The surface that the binder covers on the target, a carrier domain-containing protein from Pseudomonadota, is built from helices and the loops beside them. It mixes nonpolar patches with small polar side chains and several acidic ones.

Target sequence: MADEAAIRDMILATLAEVNEEREEPFDLAPGPALILYGSGGVFDSMGLVNFLTTVEEKLEDDLGVTVSLTSEKAVSRKVSPFASVEALTGFVMEEIAEADGADTPLQAAAS

Starting minibinder, 92 residues: SFAEDLREAVDRLGTDKDSIRRVIEELRDVLEELEREGSSSPRFPALMFLARLLLDVLEKQAKAGKIDPKDIERVKRVLERFVEELEAYENQ

Predicted structure:
């Protein structure tokens, strides 16, 4: 079962990686509270797309989990997954839990 | 339909400026139609957000002096997902 701390650490490591490529690095000190996109966010539109697709790739490569972070489902949440690293981590954890249960949501029902 | 027109443009998307501008045109048409419909669907704000995000990305790429193929591949993946979701919205 995927560990929330491991997901959070992977997201933070990915932030550090993309920050190394930037001409003007953003401040990583906020850690899980770091705002990703929108007011106070560290990414512009292309930066967000690159970051989210990189996280998706790492989730699949390292954990074997397929999660879409740029879906209508992700964007329509009350708390945006892009509001902070913490919010993104929470969305990933919810998607992992749904995938484990949702592949047969009612198949275990008595026949 | 708007989703079919966008899908055709997205299928041809590459690093050339003409393919990028074609997708920009189709996304603008989608945005205009969504705004004209004035939908109260709970999916509408999400579709508008995604369309505007993608449009902003593509407009910057169209003006860039250098276009990284990996950036286009990633944008195309997000666009393909958006097209699927737009088709679902149209069929409600």
């Amino acid at each position: 079962m995927a560990d929330e701390a491991a997901i959070r650490d992977m997201i933070l490591a990915t932030l550090a990686e993309v920050n190394e490529e930037r001409e003007e690095p953003f401040d990583l000190a906020p850690g899980p509270a770091l705002i990703l996109y929108g007011s106070g966010g560290v990414f512009d539109s292309m930066g967000l797309v690159n970051f989210l697709t990189t996280v998706e790739e790492k989730l699949e490569d390292d954990l074997g989990v397929t999660v879409s972070l740029t879906s209508e489902k992700a964007v329509s949440r009350k708390v945006s997954p892009f509001a902070s690293v913490e919010a993104l981590t929470g969305f990933v954890m919810e998607e992992i839990a749904e995938a484990d249960g949702a592949d047969t949501p009612l198949q275990a029902a008595a026949s | 339909s708007f989703a079919e027109d966008l899908r055709e443009a997205v299928d041809r998307l590459g690093t050339d400026k003409d393919s990028i501008r074609r997708v920009i045109e189709e996304l603008r048409d989608v945005l205009e139609e969504l705004e004209r419909e004035g939908s109260s669907s709970p999916r509408f704000p999400a579709l508008m957000f995604l369309a505007r995000l993608l449009l902003d990305v593509l407009e910057k790429q169209a003006k860039a002096g250098k276009i990284d193929p990996k950036d286009i591949e990633r944008v195309k993946r997000v666009l393909e997902r958006f097209v699927e979701e737009l088709e679902a919205y149209e069929n409600q």

Binder helix 3 lies across target Y37, S45, L48, V75 and F82, while helix 4 follows a more polar track that includes target N50, T53, E57 and S68. Both helices reach target M46 and E72. All structures and binding effects here are computed, and only experiments could confirm them. The starting design serves as the first lead.

## Mutant 1: R81L

R81L makes binding far less likely, by the model, and is dropped. Binder R81, on helix 4, forms a salt bridge with target E56 and hydrogen bonds to target S68 and T70. Leucine can do neither, which may explain why no reliable binding arrangement emerges.

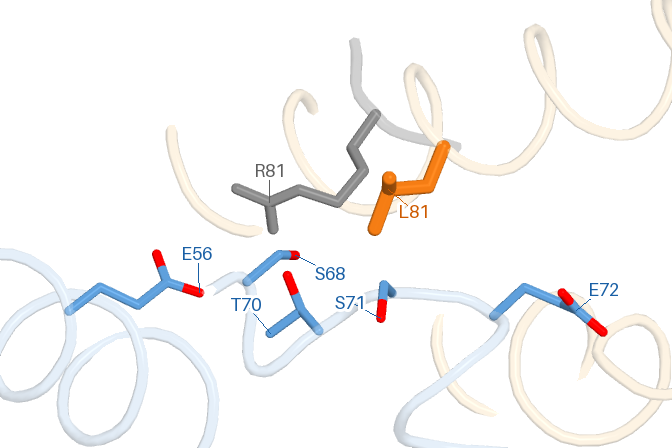
R81L, overlaid on the earlier pose, with the old side chain gray, the new one orange and target E56, S68, T70, S71 and E72 blue. In every panel, a dashed line is a polar contact in that particular model; the text goes by what most predictions agree on, which may be fewer bonds.

## Mutant 2: F49Y+K60Y

The model rates F49Y+K60Y far less likely to bind than the current lead. On binder helix 3, F49 nestles against target Y37, V75 and F82, while K60 only grazes target D44 and S45. The mutant cannot be placed with confidence. A hydroxyl may suit the nonpolar patch poorly, but either mutation could be responsible.

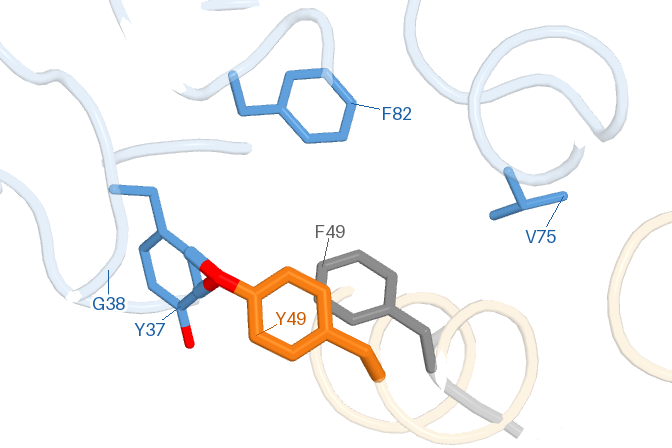
F49Y beside target Y37, V75 and F82.

## Mutant 3: R43K

With R43K, the predicted chance of binding is about the same, and the current lead stands. Lysine at this helix 3 position still rests against target E72 but loses arginine's salt bridge to it, suggesting that the bridge contributes little.

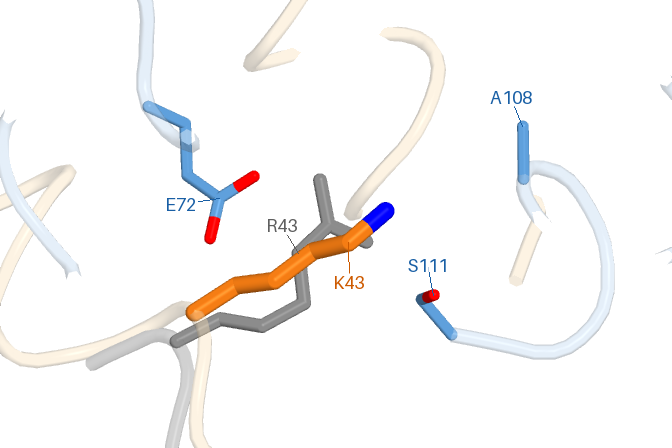
R43K with target E72, A108 and S111.

## Mutant 4: E85R

E85R is less likely to bind, by the model, and is not kept. Binder E85, on helix 4, contacts target S71 and hydrogen bonds to the backbone of target E72. Arginine trades these for a salt bridge with that glutamate, while binder R81 loses its hydrogen bonds to target S68 and T70. The new charge pair apparently does not repay those losses.

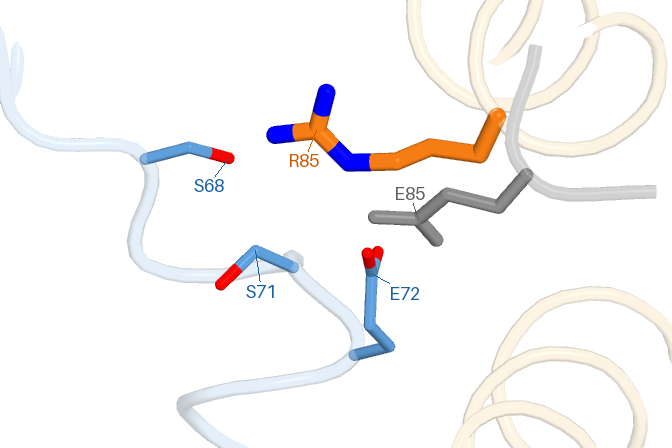
E85R near target S68, S71 and E72.

## Mutant 5: K60R+R74S

K60R+R74S is about as likely to bind as the current lead in the model, and is not adopted. Binder position 60 still only brushes target D44 and S45. On helix 4, serine gives up the links from binder R74 to target T54 and E57 but hydrogen bonds to target N50 and T53, which may compensate.

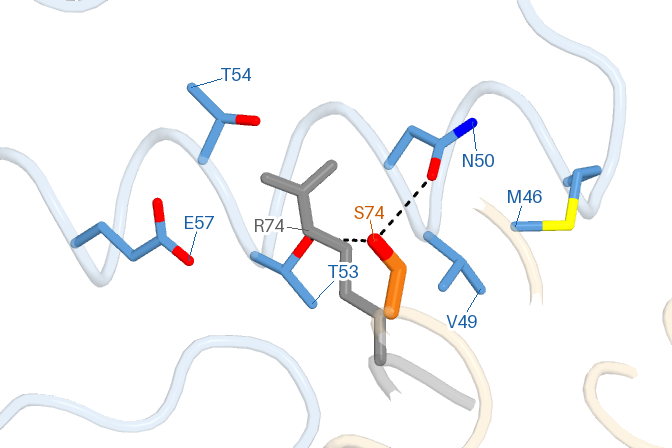
R74S facing target N50, T53, T54 and E57.

## Mutant 6: L53M

L53M leaves the modelled likelihood of binding essentially unchanged, so leucine stays. Binder L53, on helix 3, fits against target Y37, S45 and L48. Methionine meets them only lightly, and binder A46 loses contact with target S76. A looser nonpolar side chain seems tolerable here.

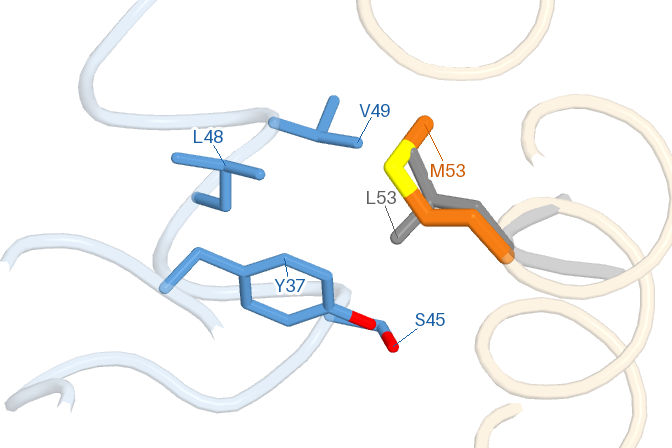
L53M among target Y37, S45, L48 and V49.

## Mutant 7: L50Q+R77Y

By the model, L50Q+R77Y is much less likely to bind. In the current lead, binder L50 lies against target E72 and V75, and binder R77 pairs with target E57. The mutant has no dependable bound position. It makes a nonpolar contact polar and removes a charge pair, and the two effects cannot be separated.

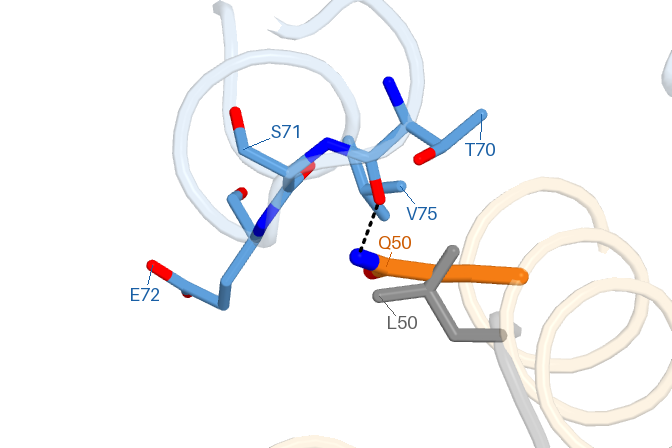
L50Q near target T70, S71, E72 and V75.

## Mutant 8: F49E+R74Y

Predicted binding becomes far less likely with F49E+R74Y. Glutamate brings a charge to the nonpolar patch of target Y37, V75 and F82, and tyrosine cannot reproduce the salt bridge from binder R74 to target E57. No convincing complex forms in the model. Burying a charge is a plausible cause, though tyrosine's bulk may also matter.

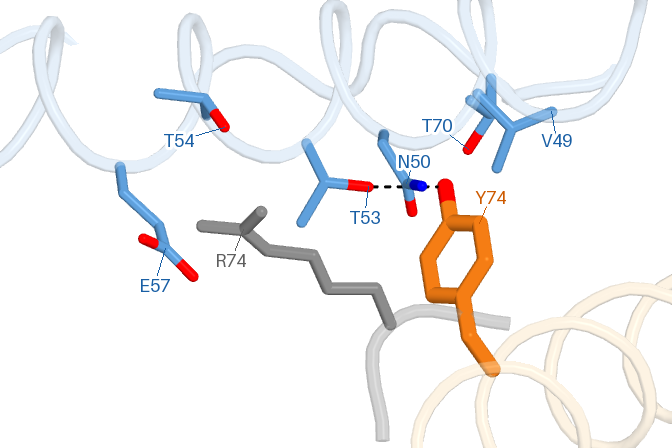
R74Y beside target N50, T53, T54 and E57.

## Mutant 9: L53N+R74G

L53N+R74G is far less likely to bind, according to the model, and its placement is uncertain. Asparagine puts a polar amide where binder L53 meets target Y37 and L48. Glycine removes the side chain that reaches target T53, T54 and E57, and may also loosen helix 4. Either change could account for the drop.

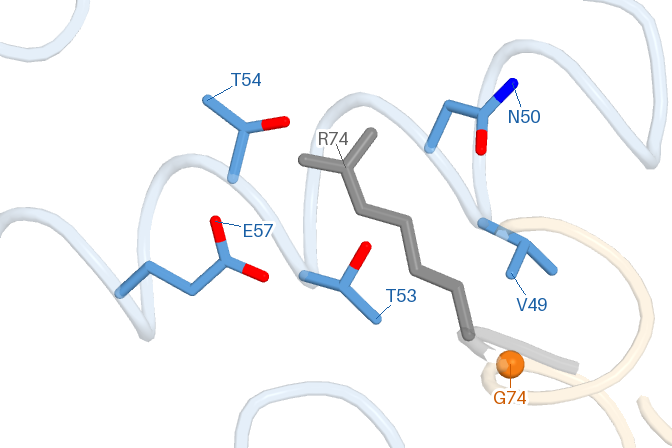
R74G, overlaid on the earlier pose, with target N50, T53, T54 and E57.

## Mutant 10: D56Y

D56Y sharply lowers the computed chance of binding, so the starting design remains the current lead. Binder D56, on helix 3, sits against target S45 and hydrogen bonds to it. The large ring may not fit there, although the mutant yields no trustworthy complex in which to check this.

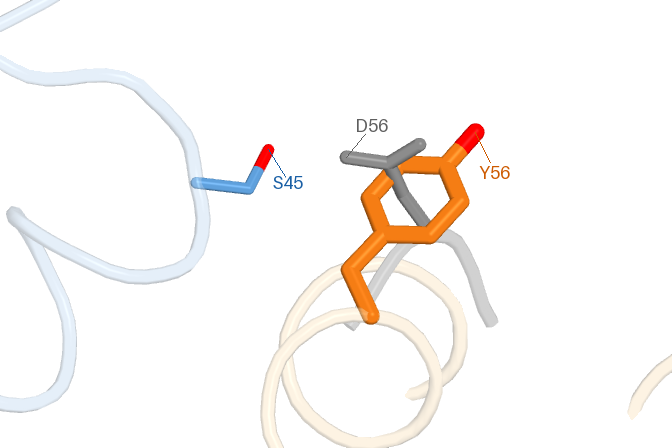
D56Y next to target S45.

## Mutant 11: V57A+D71S

V57A+D71S is more likely to bind, by the model, and becomes the current lead. Both smaller residues keep the old contacts: binder A57 with target S45 and M46, and binder S71 with target M46 and, through a hydrogen bond, N50. In addition, binder L53 now reaches target V49, and binder Q61 reaches target M46. Less bulk may let the helices settle closer, but neither mutation can be credited alone.

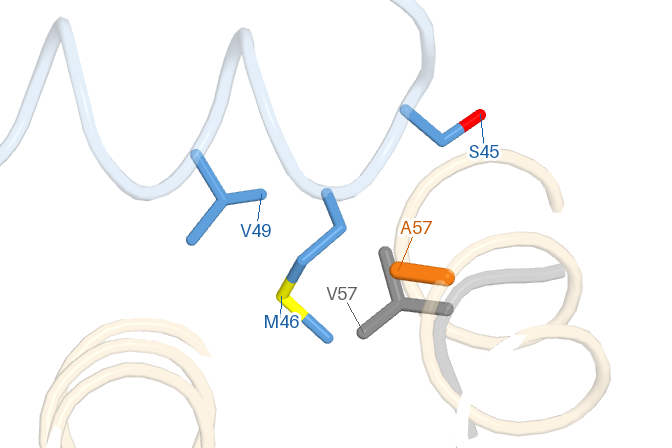
V57A against target S45, M46 and V49.

## Mutant 12: A57G+R81Q

The model finds A57G+R81Q about as likely to bind as the current lead, which is retained. Glycine loosens alanine's contact with target S45 and M46. Glutamine keeps arginine's hydrogen bond to target S68 and adds another to the backbone of target T70. A loss and a gain may cancel, or both mutations may be neutral.

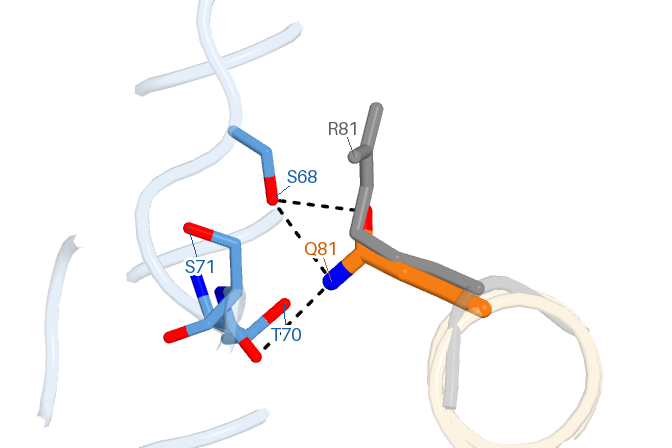
R81Q with target S68, T70 and S71.

## Mutant 13: K60L

K60L raises the predicted likelihood of binding and joins the current lead. Where binder K60 only skims target D44, leucine rests against it. An aspartate is an unusual partner for leucine, so the gain may come from shape or from a steadier helix 3. Binder D56 loses its contact and hydrogen bond with target S45, which suggests that D56Y suffers more from bulk than from the missing bond.

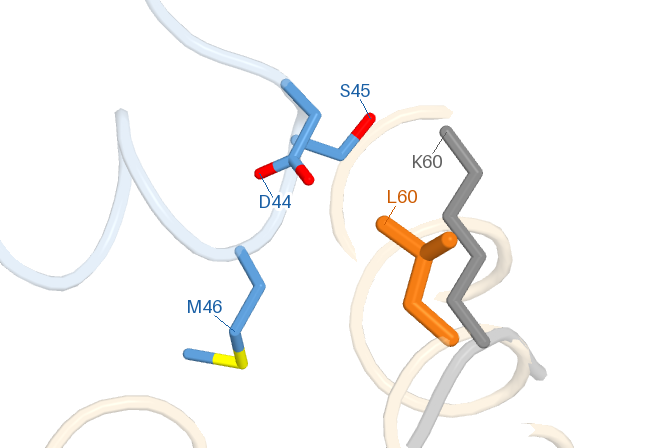
K60L beside target D44, S45 and M46.

## Mutant 14: R81Q

Made alone, R81Q is more likely to bind, by the model, and is carried forward. In the lead it replaces, binder R81 holds only a salt bridge with target E56. Glutamine instead hydrogen bonds to target S68 and lies against target S71. A neutral amide seems to suit this loop, offering polar contact that the leucine of R81L cannot.

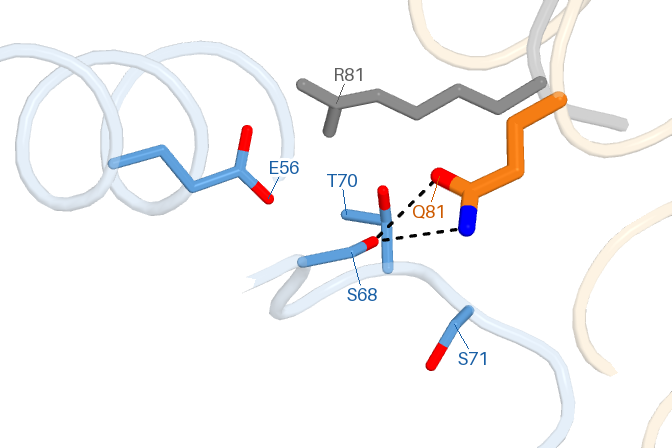
R81Q near target E56, S68, T70 and S71.

## Mutant 15: L50Q+Q81T

For L50Q+Q81T, the model makes binding far less likely and finds no settled arrangement. The mutations replace the leucine that meets target E72 and V75 and shorten the side chain that reaches target S68. Both mutants containing L50Q fare badly, which casts suspicion on it without isolating it.

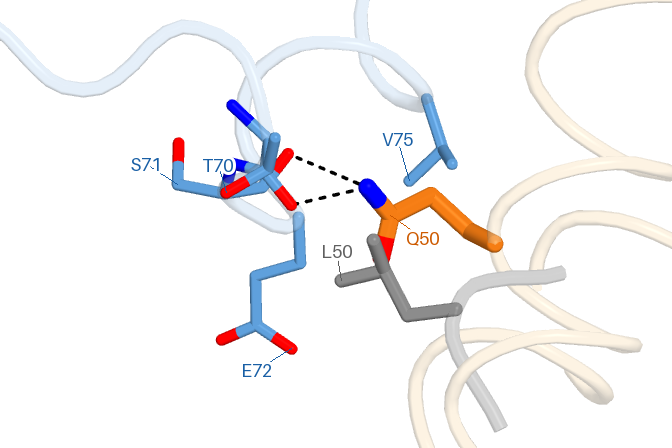
L50Q facing target T70, S71, E72 and V75.

## Mutant 16: R74N

R74N is much less likely to bind in the model and is discarded. Binder R74 hydrogen bonds to target T53 and T54 and pairs with target E57, whereas asparagine scarcely reaches target T53 and T70. The binder shifts, taking its A46 away from target E72, V75 and S76. Since serine is tolerated alongside K60R in the starting design, lost charge is probably not the whole explanation, and geometry or the surrounding mutations may matter.

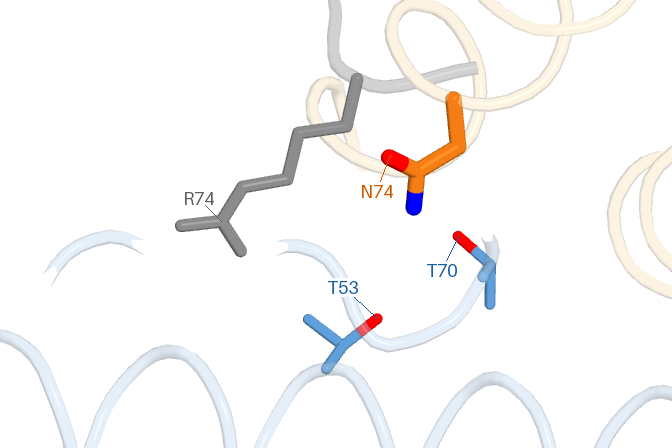
R74N, with the old binder overlaid on the new pose, near target T53 and T70.

## Mutant 17: K63A

The computed chance of binding falls steeply with K63A, so lysine stays. Neither residue at this helix 3 position makes lasting contact with the target. Elsewhere, binder A46 leaves target E72, V75 and S76, while binder L50 gains target T70 and S71. Direct contacts do not explain why the interface rearranges.

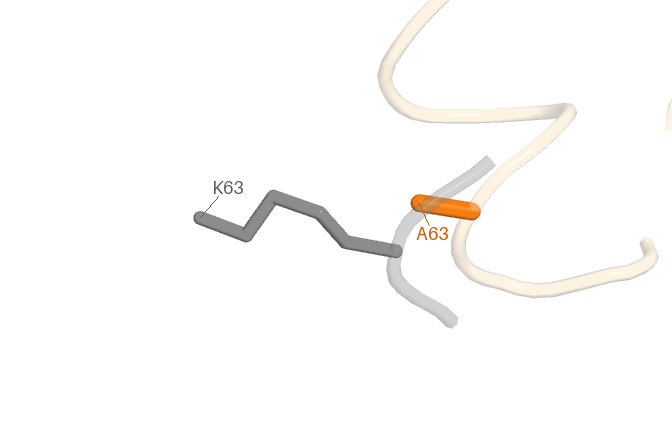
K63A, with no target residue close enough to draw.

## Mutant 18: L31I+R77K

L31I+R77K is neither clearly more nor less likely to bind, by the model, and is not adopted. Binder position 31, on helix 2, has no stable target contact before or after. At binder position 77, the salt bridge moves from target E57 to E56, so either glutamate seems an adequate partner.

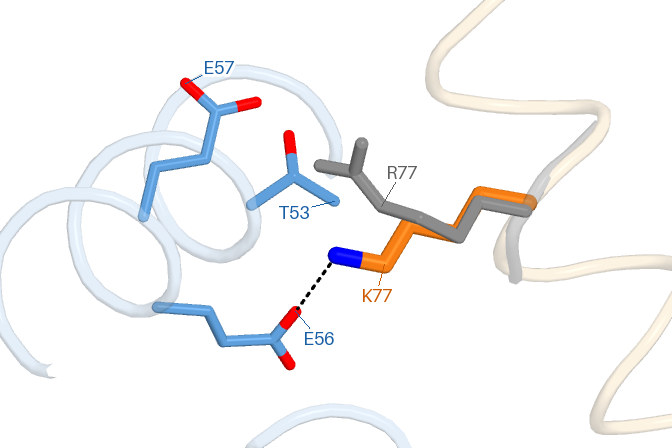
R77K with target T53, E56 and E57.

## Mutant 19: L54I

L54I makes no appreciable difference to the predicted chance of binding, and the current lead stands. Neither leucine nor isoleucine at this helix 3 position engages the target consistently, which fits the neutral result.

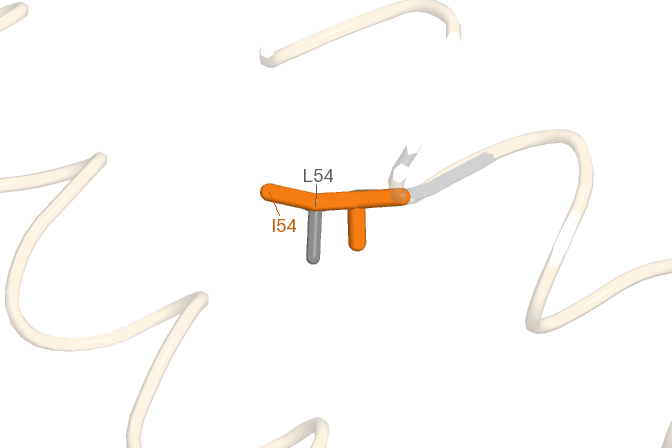
L54I, with no target residue near enough to show.

## What the target wants

The best design overall carries V57A+K60L+D71S+R81Q and is far more likely to bind than the starting design, by the model, with a confidently predicted interface.

Final sequence: SFAEDLREAVDRLGTDKDSIRRVIEELRDVLEELEREGSSSPRFPALMFLARLLLDALELQAKAGKIDPKSIERVKRVLEQFVEELEAYENQ

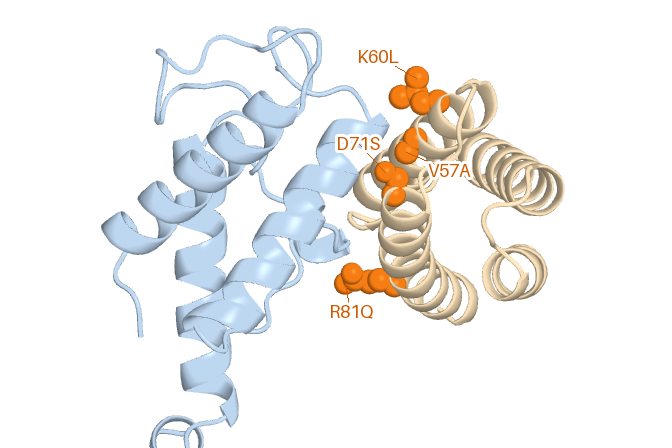
The final complex, with the target pale blue, the binder pale orange and the side chains that differ from the start as orange spheres.

On binder helix 3, the predictions favor a nonpolar face: A46, F49 and L50 around target V75, and leucine or methionine at position 53 near target Y37 and L48. Around target M46 they favor the small binder residues A57 and S71, tested as a pair, with binder L60 next to target D44.

On binder helix 4, they favor polar partners: R74 for target T53, T54 and E57, a positive charge at position 77, Q81 for target S68, and E85 for the backbone of target E72. Binder K63 is worth keeping despite its lack of steady contact.

The predictions disfavor tyrosine at binder position 56, asparagine at 74, leucine at 81 and arginine at 85. More polar side chains at binder positions 49, 50 and 53 also look risky, although that evidence comes only from double mutants. Despite the acidic residues on this surface, close fit and well-placed hydrogen bonds appear to count for more than added positive charge.